# Mutating a minibinder against an anti-sigma factor antagonist

The target is an anti-sigma factor antagonist from unclassified Bacteroidota.

Target sequence: MEIKTEKRDSVVILSVSGRIDVNISTQLEKEVVSNIESNNINIIVDCTNLDYISSSGLRVLLLGLKKTTALKGNFILCNLNKNIAEIFDISGFTSIFKICENVEQAINSLG

Starting binder, 70 residues: HPSLEEIEEFFEFLDEAQKLMEEYGISEKTFRRFEKLVYKYARETGSHKKAIKKGEKRLKRLIEIQKALQ

Modelled complex:
């Protein structure tokens, strides 16, 4: 299972693992949108086991950021491996996303 | 550093390129090599817009070659 959802009080943790190709990106979008539509506007994306993410998957993350920001929520990424972190740096994600080292740091940043 | 709109354009380009390559039967492996090349363009030029422009030229050649093989 490439996408797992866990609810903790006021946040939703979306754990993404393995390879997020075009087809899995559609599933990720549905999870992000359904959570936001259910008033879960504080979303943490846990990338611990993420090995690859397609451009469509990266656009889903941008969509999630835009939607949660519009609702005064939060969209936080964490546990990026070296390869994923490099892609995010080159693409400019590091200047627009909040990126934490791990899930607990991300939760704590919300206060 | 790039604006949100430039970042969105960059990933929209890569997503559309992947869909176009898939439509023409170009392998996922070839797309990944193309994707790495576009990221290299972005690093070397320091510009998402220039990387897209160079990527568009490369994409057009890849599609033309694939059409000729069909």
């Amino acid at each position: 299972m490439e996408i797992k959802t866990e609810k903790r009080d006021s946040v939703v943790i979306l754990s993404v693992s393995g390879r997020i190709d075009v087809n899995i990106s559609t599933q990720l979008e549905k999870e992000v949108v359904s959570n936001i539509e259910s008033n879960n506007i504080n979303i943490i994306v846990d990338c611990t086991n993420l090995d690859y993410i397609s451009s469509s998957g990266l656009r889903v993350l941008l969509l999630g950021l835009k939607k949660t920001t519009a609702l005064k929520g939060n969209f936080i990424l964490c546990n990026l491996n070296k390869n994923i972190a490099e892609i995010f740096d080159i693409s400019g994600f590091t200047s627009i996303f909040k990126i934490c080292e791990n899930v607990e740091q991300a939760i704590n940043s919300l206060g | 550093h790039p604006s949100l709109e430039e970042i969105e354009e960059f990933f929209e380009f890569l997503d559309e390129a992947q869909k176009l390559m898939e439509e023409y039967g170009i392998s996922e492996k070839t797309f990944r090599r193309f994707e790495k090349l576009v990221y290299k363009y972005a690093r070397e030029t320091g510009s998402h817009k220039k990387a897209i422009k160079k990527g568009e030229k490369r994409l057009k050649r890849l599609i033309e070659i694939q059409k000729a093989l069909q």

All structures and binding outcomes here are computed predictions, not measurements.

## Step 1: p.Ile7Asp/p.Asp15Phe

Do these two helix 1 mutations make the binder bind the target better?

Result: No, predicted binding is worse. The pair trades a hydrophobic side chain for a charge at one position and does the reverse at the other. Neither design docks convincingly, so contacts cannot explain the loss. The starting sequence remains the template, the best design so far.

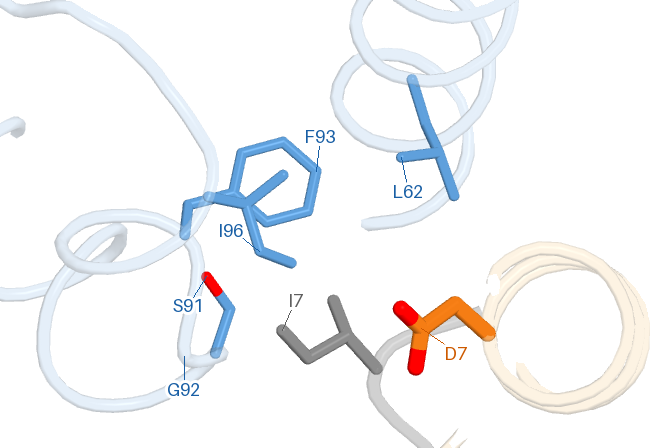
The p.Ile7Asp site with target Leu62, Ser91, Gly92, Phe93 and Ile96; in close-ups the old side chain is gray, the new one orange and target residues blue. In every panel, a dashed line is a polar contact in that particular model; the discussion ignores those that don't recur across predictions.

## Step 2: p.Leu14Arg

Is p.Leu14Arg, in helix 1, tolerated without loss of affinity?

Result: Yes, predicted affinity is about unchanged. With no reliable placement on the target before or after, this says little about whether the position prefers a hydrocarbon or a charge. The template keeps Leu14.

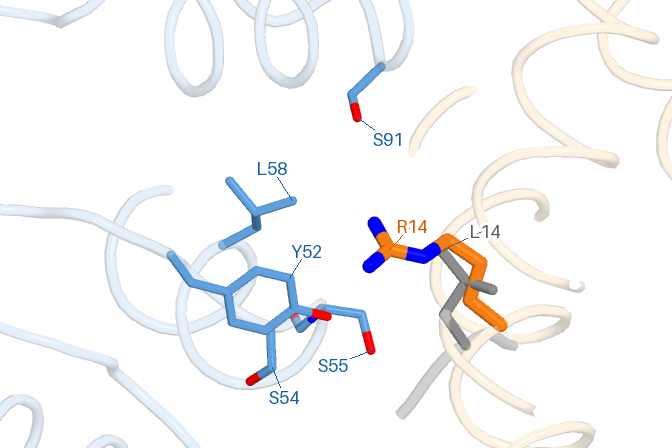
The p.Leu14Arg site with target Tyr52, Ser54, Ser55, Leu58 and Ser91.

## Step 3: p.Glu12Phe

How does p.Glu12Phe change affinity for the target?

Result: The prediction is that it probably stays about the same. Replacing this helix 1 acid with an aromatic ring still leaves the binding mode uncertain, and the template is unchanged.

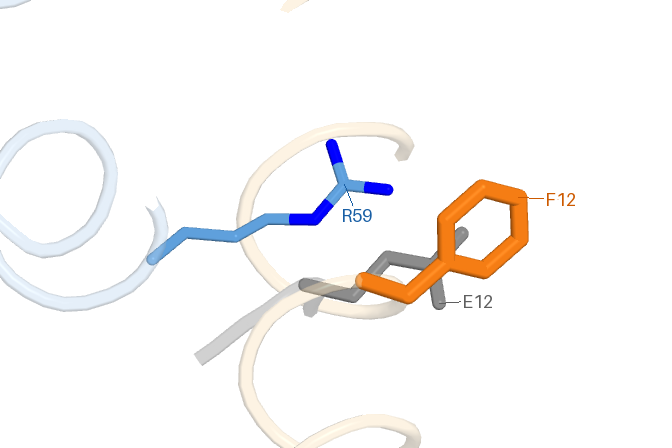
The p.Glu12Phe site with target Arg59.

## Step 4: p.Glu12Arg/p.Ala42Leu

Is p.Glu12Arg/p.Ala42Leu an upgrade?

Result: Yes, a predicted upgrade, and the binder now docks in a defined way. Its Leu42, in helix 2, rests against target Ile90, a natural hydrophobic pairing. Its Arg12 lies against target Arg59, although this brings two positive charges together. Leucine looks the likelier help, but the step does not separate the mutations. Both enter the template.

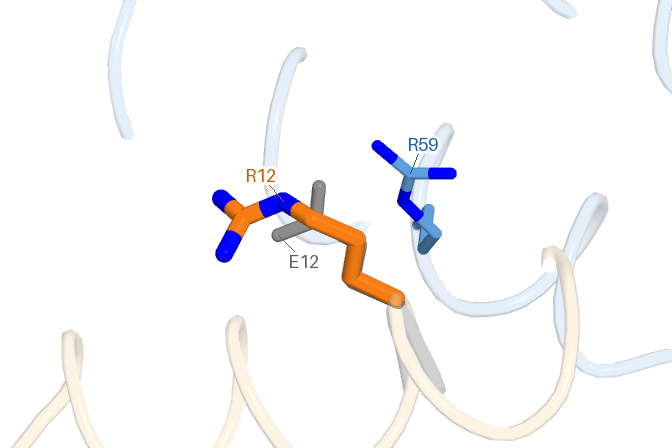
The p.Glu12Arg site with target Arg59.

## Step 5: p.Leu4Ile/p.Asp15Leu

Do these helix 1 mutations improve binding?

Result: No, computed binding stays about the same. Binder Ile4 keeps leucine's contact with target Lys66 and adds Ile96. Binder Asp15 gives up hydrogen bonds to target Ser55 and Ser56 and a salt bridge with Arg59; Leu15 simply leans on that arginine, while binder Arg12 stops doing so. Gains and losses may cancel. Neither mutation is kept.

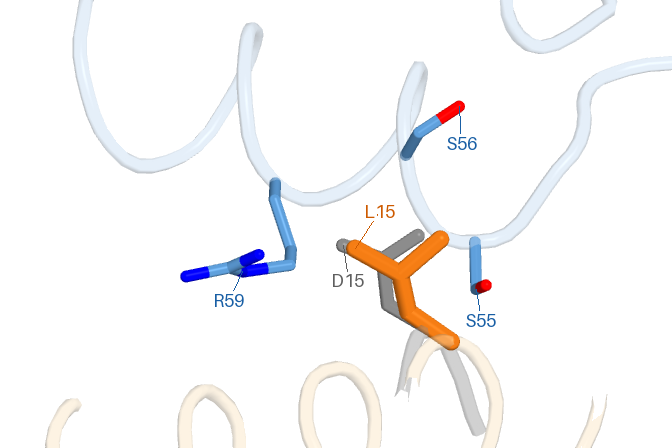
The p.Asp15Leu site with target Ser55, Ser56 and Arg59.

## Step 6: p.Leu42Gly

Can helix 2 take p.Leu42Gly without loss of affinity?

Result: No, predicted affinity falls sharply. Glycine has no side chain to cover target Ile90, and the binder no longer docks reliably. This supports a role for Leu42's hydrophobic contact, though glycine may also loosen the helix. The template retains leucine.

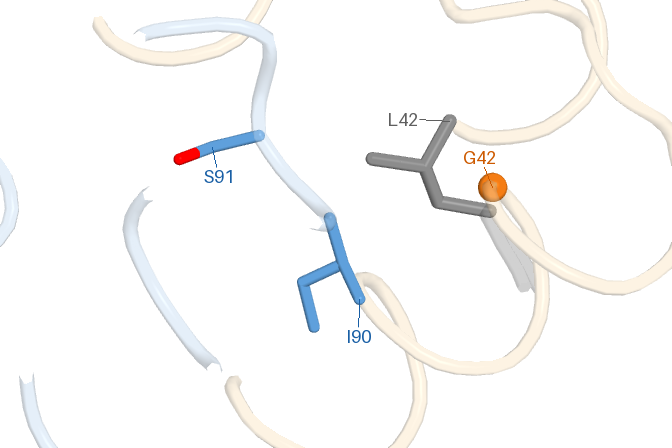
The p.Leu42Gly site with target Ile90 and Ser91.

## Step 7: p.Ile7His/p.Leu42Tyr

What does p.Ile7His/p.Leu42Tyr do to affinity?

Result: It probably lowers it a great deal, according to the prediction. In the template, binder Ile7 nestles among target Leu62, Gly92, Phe93 and Ile96, while Leu42 meets Ile90. With both replaced by more polar rings, the docking becomes uncertain. These greasy surfaces may prefer aliphatic side chains, but either mutation could be responsible. Both are dropped.

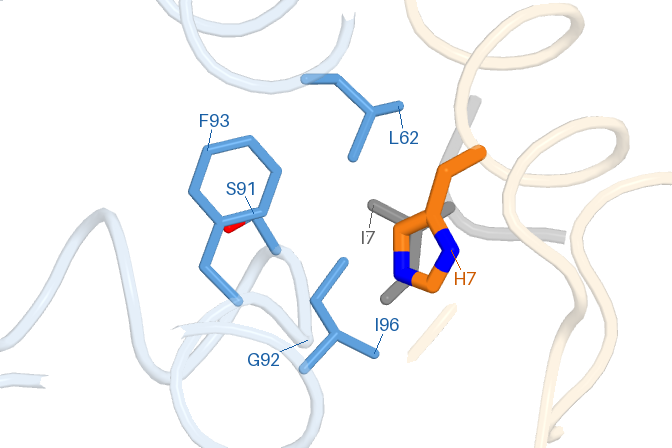
The p.Ile7His site with target Leu62, Ser91, Gly92, Phe93 and Ile96.

## Step 8: p.Phe11Ser/p.His48Thr

Is p.Phe11Ser/p.His48Thr an upgrade?

Result: No, a predicted downgrade. Binder Phe11, in helix 1, fills a site lined by target Ser55, Leu58, Arg59, Leu62, Ser91 and Phe93. Binder His48, in helix 3, hydrogen-bonds to the backbone of Ser91. The mutant has no dependable docked position. Serine is probably too small and polar to replace the ring, though the shorter threonine may also matter. The template stands.

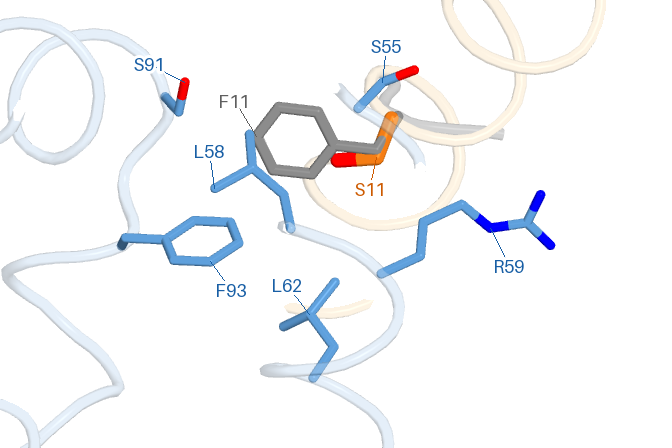
The p.Phe11Ser site with target Ser55, Leu58, Arg59, Leu62, Ser91 and Phe93.

## Step 9: p.Arg32Glu

Does p.Arg32Glu, in helix 2, make the binder bind better?

Result: Yes, predicted binding goes up. Binder Arg32 sits near the like charge of target Arg19, whereas Glu32 forms a salt bridge with it. The hydrogen bond to target Tyr52 goes, but packing against that ring remains. Elsewhere, binder Gln18 reaches target Val22, and binder Leu4 leaves target Lys66. Turning repulsion into attraction likely explains the gain, and Glu32 joins the template.

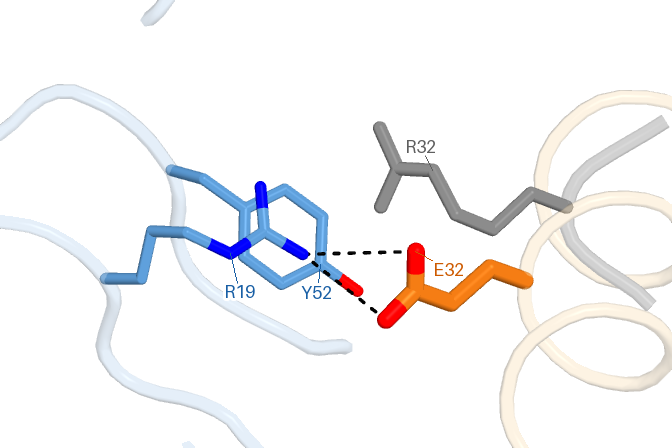
The p.Arg32Glu site with target Arg19 and Tyr52.

## Step 10: p.Glu32Lys

Is p.Glu32Lys tolerated without loss of affinity?

Result: No, much of the predicted affinity is lost. Lysine puts a positive charge back beside target Arg19 and gives up the packing on Tyr52, which also loses its hydrogen bond from binder Glu35. A new salt bridge between binder Arg43 and target Glu86 does not compensate. With both arginine and lysine trailing glutamate, position 32 appears to want an acid. Glu32 stays.

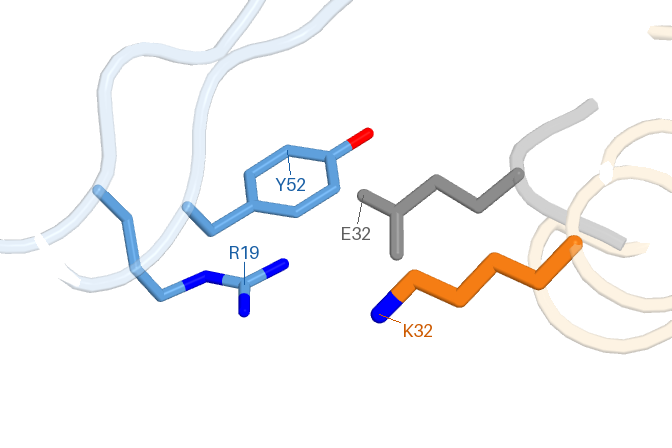
The p.Glu32Lys site with target Arg19 and Tyr52.

## Step 11: p.Glu8Met/p.Leu14Arg

How do these helix 1 mutations change affinity?

Result: They probably lower it, and the modelled binder shifts on the target. Binder Glu8 loses its salt bridge with target Lys66, and Met8 instead lies against Ser55, Leu58, Arg59, Leu62 and Phe93. Binder Leu14 touches target Ser55, whereas Arg14 hydrogen-bonds to Tyr52 and the backbone of Ile53. Binder Ile7 also leaves target Ile96. The new contacts seem not to repay the displaced ones, and the template is kept.

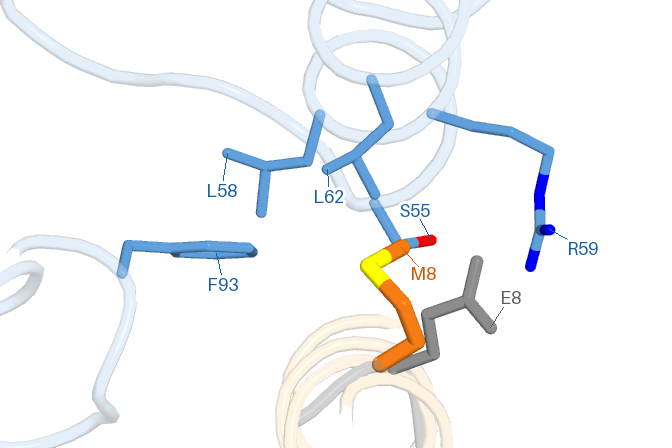
The p.Glu8Met site, with the old binder laid onto the new pose, and target Ser55, Leu58, Arg59, Leu62 and Phe93.

## Step 12: p.Glu8Asp/p.Arg43His

Is p.Glu8Asp/p.Arg43His an upgrade?

Result: No, a large predicted downgrade. Binder Asp8 keeps the salt bridge to target Lys66 but, being shorter than glutamate, no longer packs against it. In helix 2, His43 only grazes target Ile90, as arginine does. Binder Glu35 also loses a hydrogen bond to target Ser55. These modest differences do not explain so large a drop. Neither mutation is adopted.

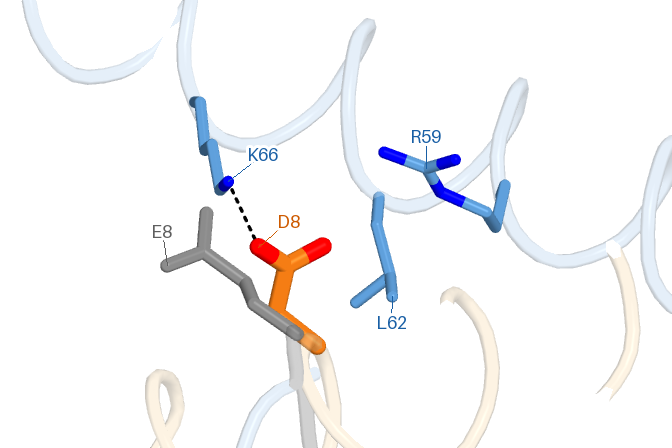
The p.Glu8Asp site with target Arg59, Leu62 and Lys66.

## Step 13: p.Glu35Tyr

Does p.Glu35Tyr, in helix 2, strengthen binding?

Result: No, predicted binding is far worse. Binder Glu35 hydrogen-bonds to target Tyr52 and to both the side chain and backbone of Ser55. Tyrosine replaces this network with a bond to the backbone of target Ile53. A compact carboxylate can accept hydrogen bonds from several directions, which a bulky phenol presumably cannot match here. The template retains Glu35.

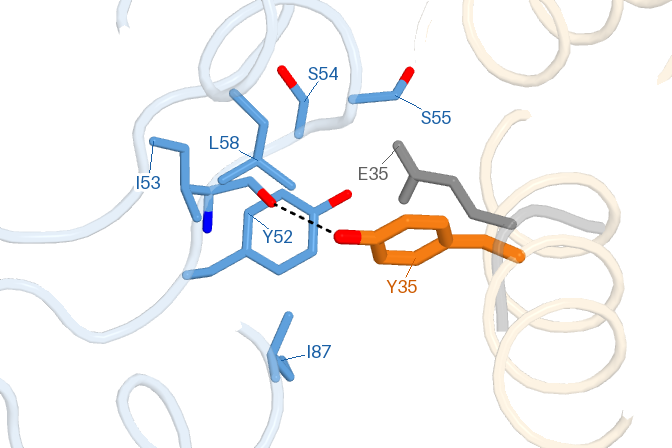
The p.Glu35Tyr site with target Tyr52, Ile53, Ser54, Ser55, Leu58 and Ile87.

## Step 14: p.Glu28Pro/p.Phe31Pro

Does helix 2 tolerate p.Glu28Pro/p.Phe31Pro?

Result: No, computed affinity is lost. Binder Glu28 lies near the like charge of target Asp21, and Phe31 only brushes target Ser55; neither proline makes a lasting contact. Since so little direct contact is sacrificed, the cause may lie within the binder: proline lacks the backbone NH that helices rely on. Both mutations are discarded.

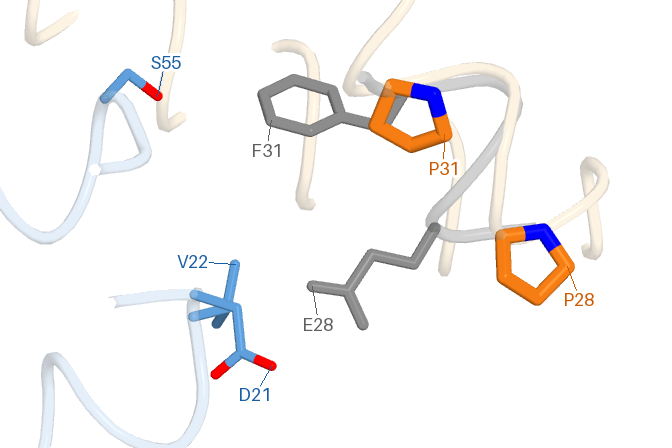
The p.Glu28Pro/p.Phe31Pro sites with target Asp21, Val22 and Ser55.

## Step 15: p.Arg12Asp

How does p.Arg12Asp, in helix 1, change affinity for the target?

Result: It probably raises it, and by a large predicted margin. Binder Arg12 presses against target Arg59 despite their shared charge, while Asp12 forms a salt bridge with it. As at position 32, relieving repulsion and adding attraction likely work together. The starting design also has an acid here yet docks uncertainly, so the charge alone seems insufficient. Asp12 enters the template.

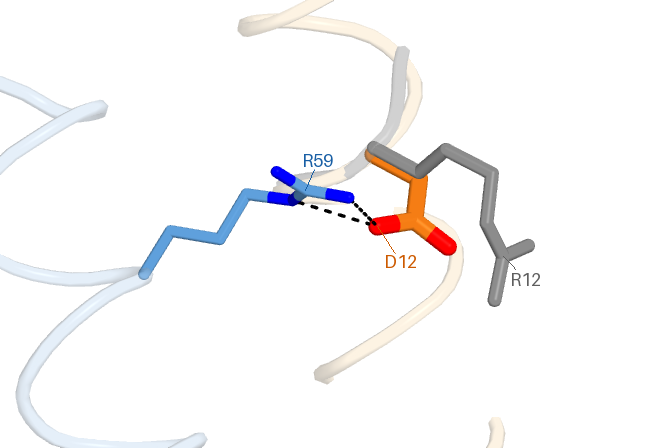
The p.Arg12Asp site with target Arg59.

## Step 16: p.Leu14Met/p.Arg43Lys

Is p.Leu14Met/p.Arg43Lys an upgrade?

Result: Yes, a predicted upgrade. Binder Met14 preserves leucine's contact with target Ser55. Where binder Arg43 scarcely reaches target Ile90, Lys43 lays its hydrocarbon stem against it and forms a salt bridge with Glu86. Binder Phe31 also gains contact with target Val22. Lysine shows the clearer change, but the credit cannot be divided. Both mutations are kept.

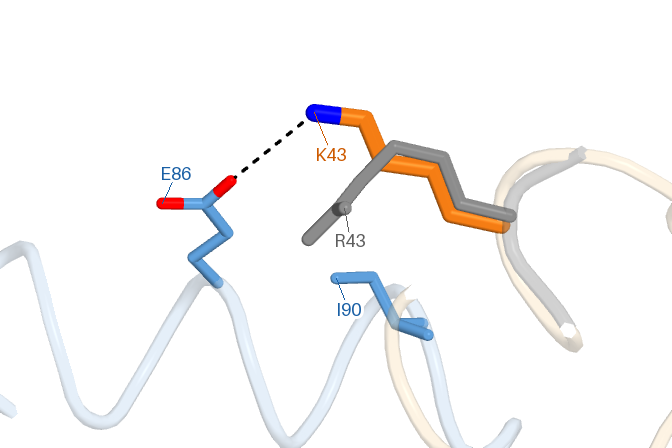
The p.Arg43Lys site with target Glu86 and Ile90.

## The final design

The best design overall is the starting sequence with p.Glu12Asp/p.Leu14Met/p.Arg32Glu/p.Ala42Leu/p.Arg43Lys. It is predicted to bind far better than the start, with a confidently modelled interface.

Final sequence: HPSLEEIEEFFDFMDEAQKLMEEYGISEKTFERFEKLVYKYLKETGSHKKAIKKGEKRLKRLIEIQKALQ

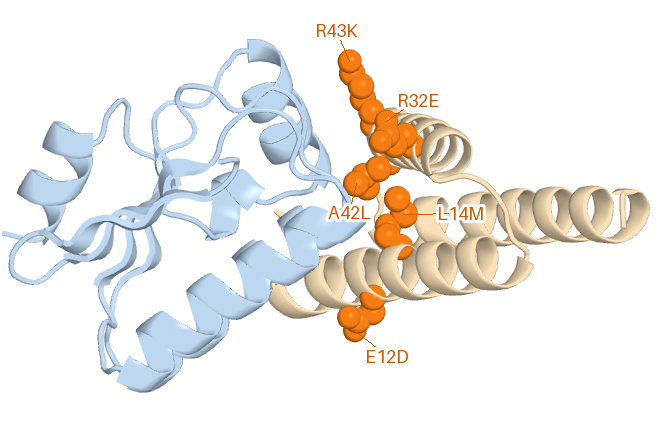
The whole final complex, with the target pale blue, the binder pale orange and side chains that differ from the start as orange spheres.

## What this target wants

The predictions favor a hydrophobic center. Binder Ile7 meets target Gly92, Phe93 and Ile96, Phe11 supplies a large ring against Leu58 and Phe93, and Leu42 covers Ile90. Position 42 is tested alone, while the evidence for positions 7 and 11 comes from paired mutations.

Around that center, they favor complementary charges, most clearly acids at binder positions 12 and 32, facing target Arg59 and Arg19. Binder Glu35 is strongly preferred over tyrosine for hydrogen bonding to target Tyr52 and Ser55. With less certainty, they favor binder Glu8 beside target Lys66, Lys43 beside Glu86 and Ile90, and an uncharged, flexible Met14 against Ser55. Binder Asp15 also pairs with target Arg59, but appears replaceable in the one docked variant tried.

The predictions argue against positive charges facing the target's arginines, small or polar replacements in the hydrophobic center, a bulky ring at position 35 and prolines in helix 2.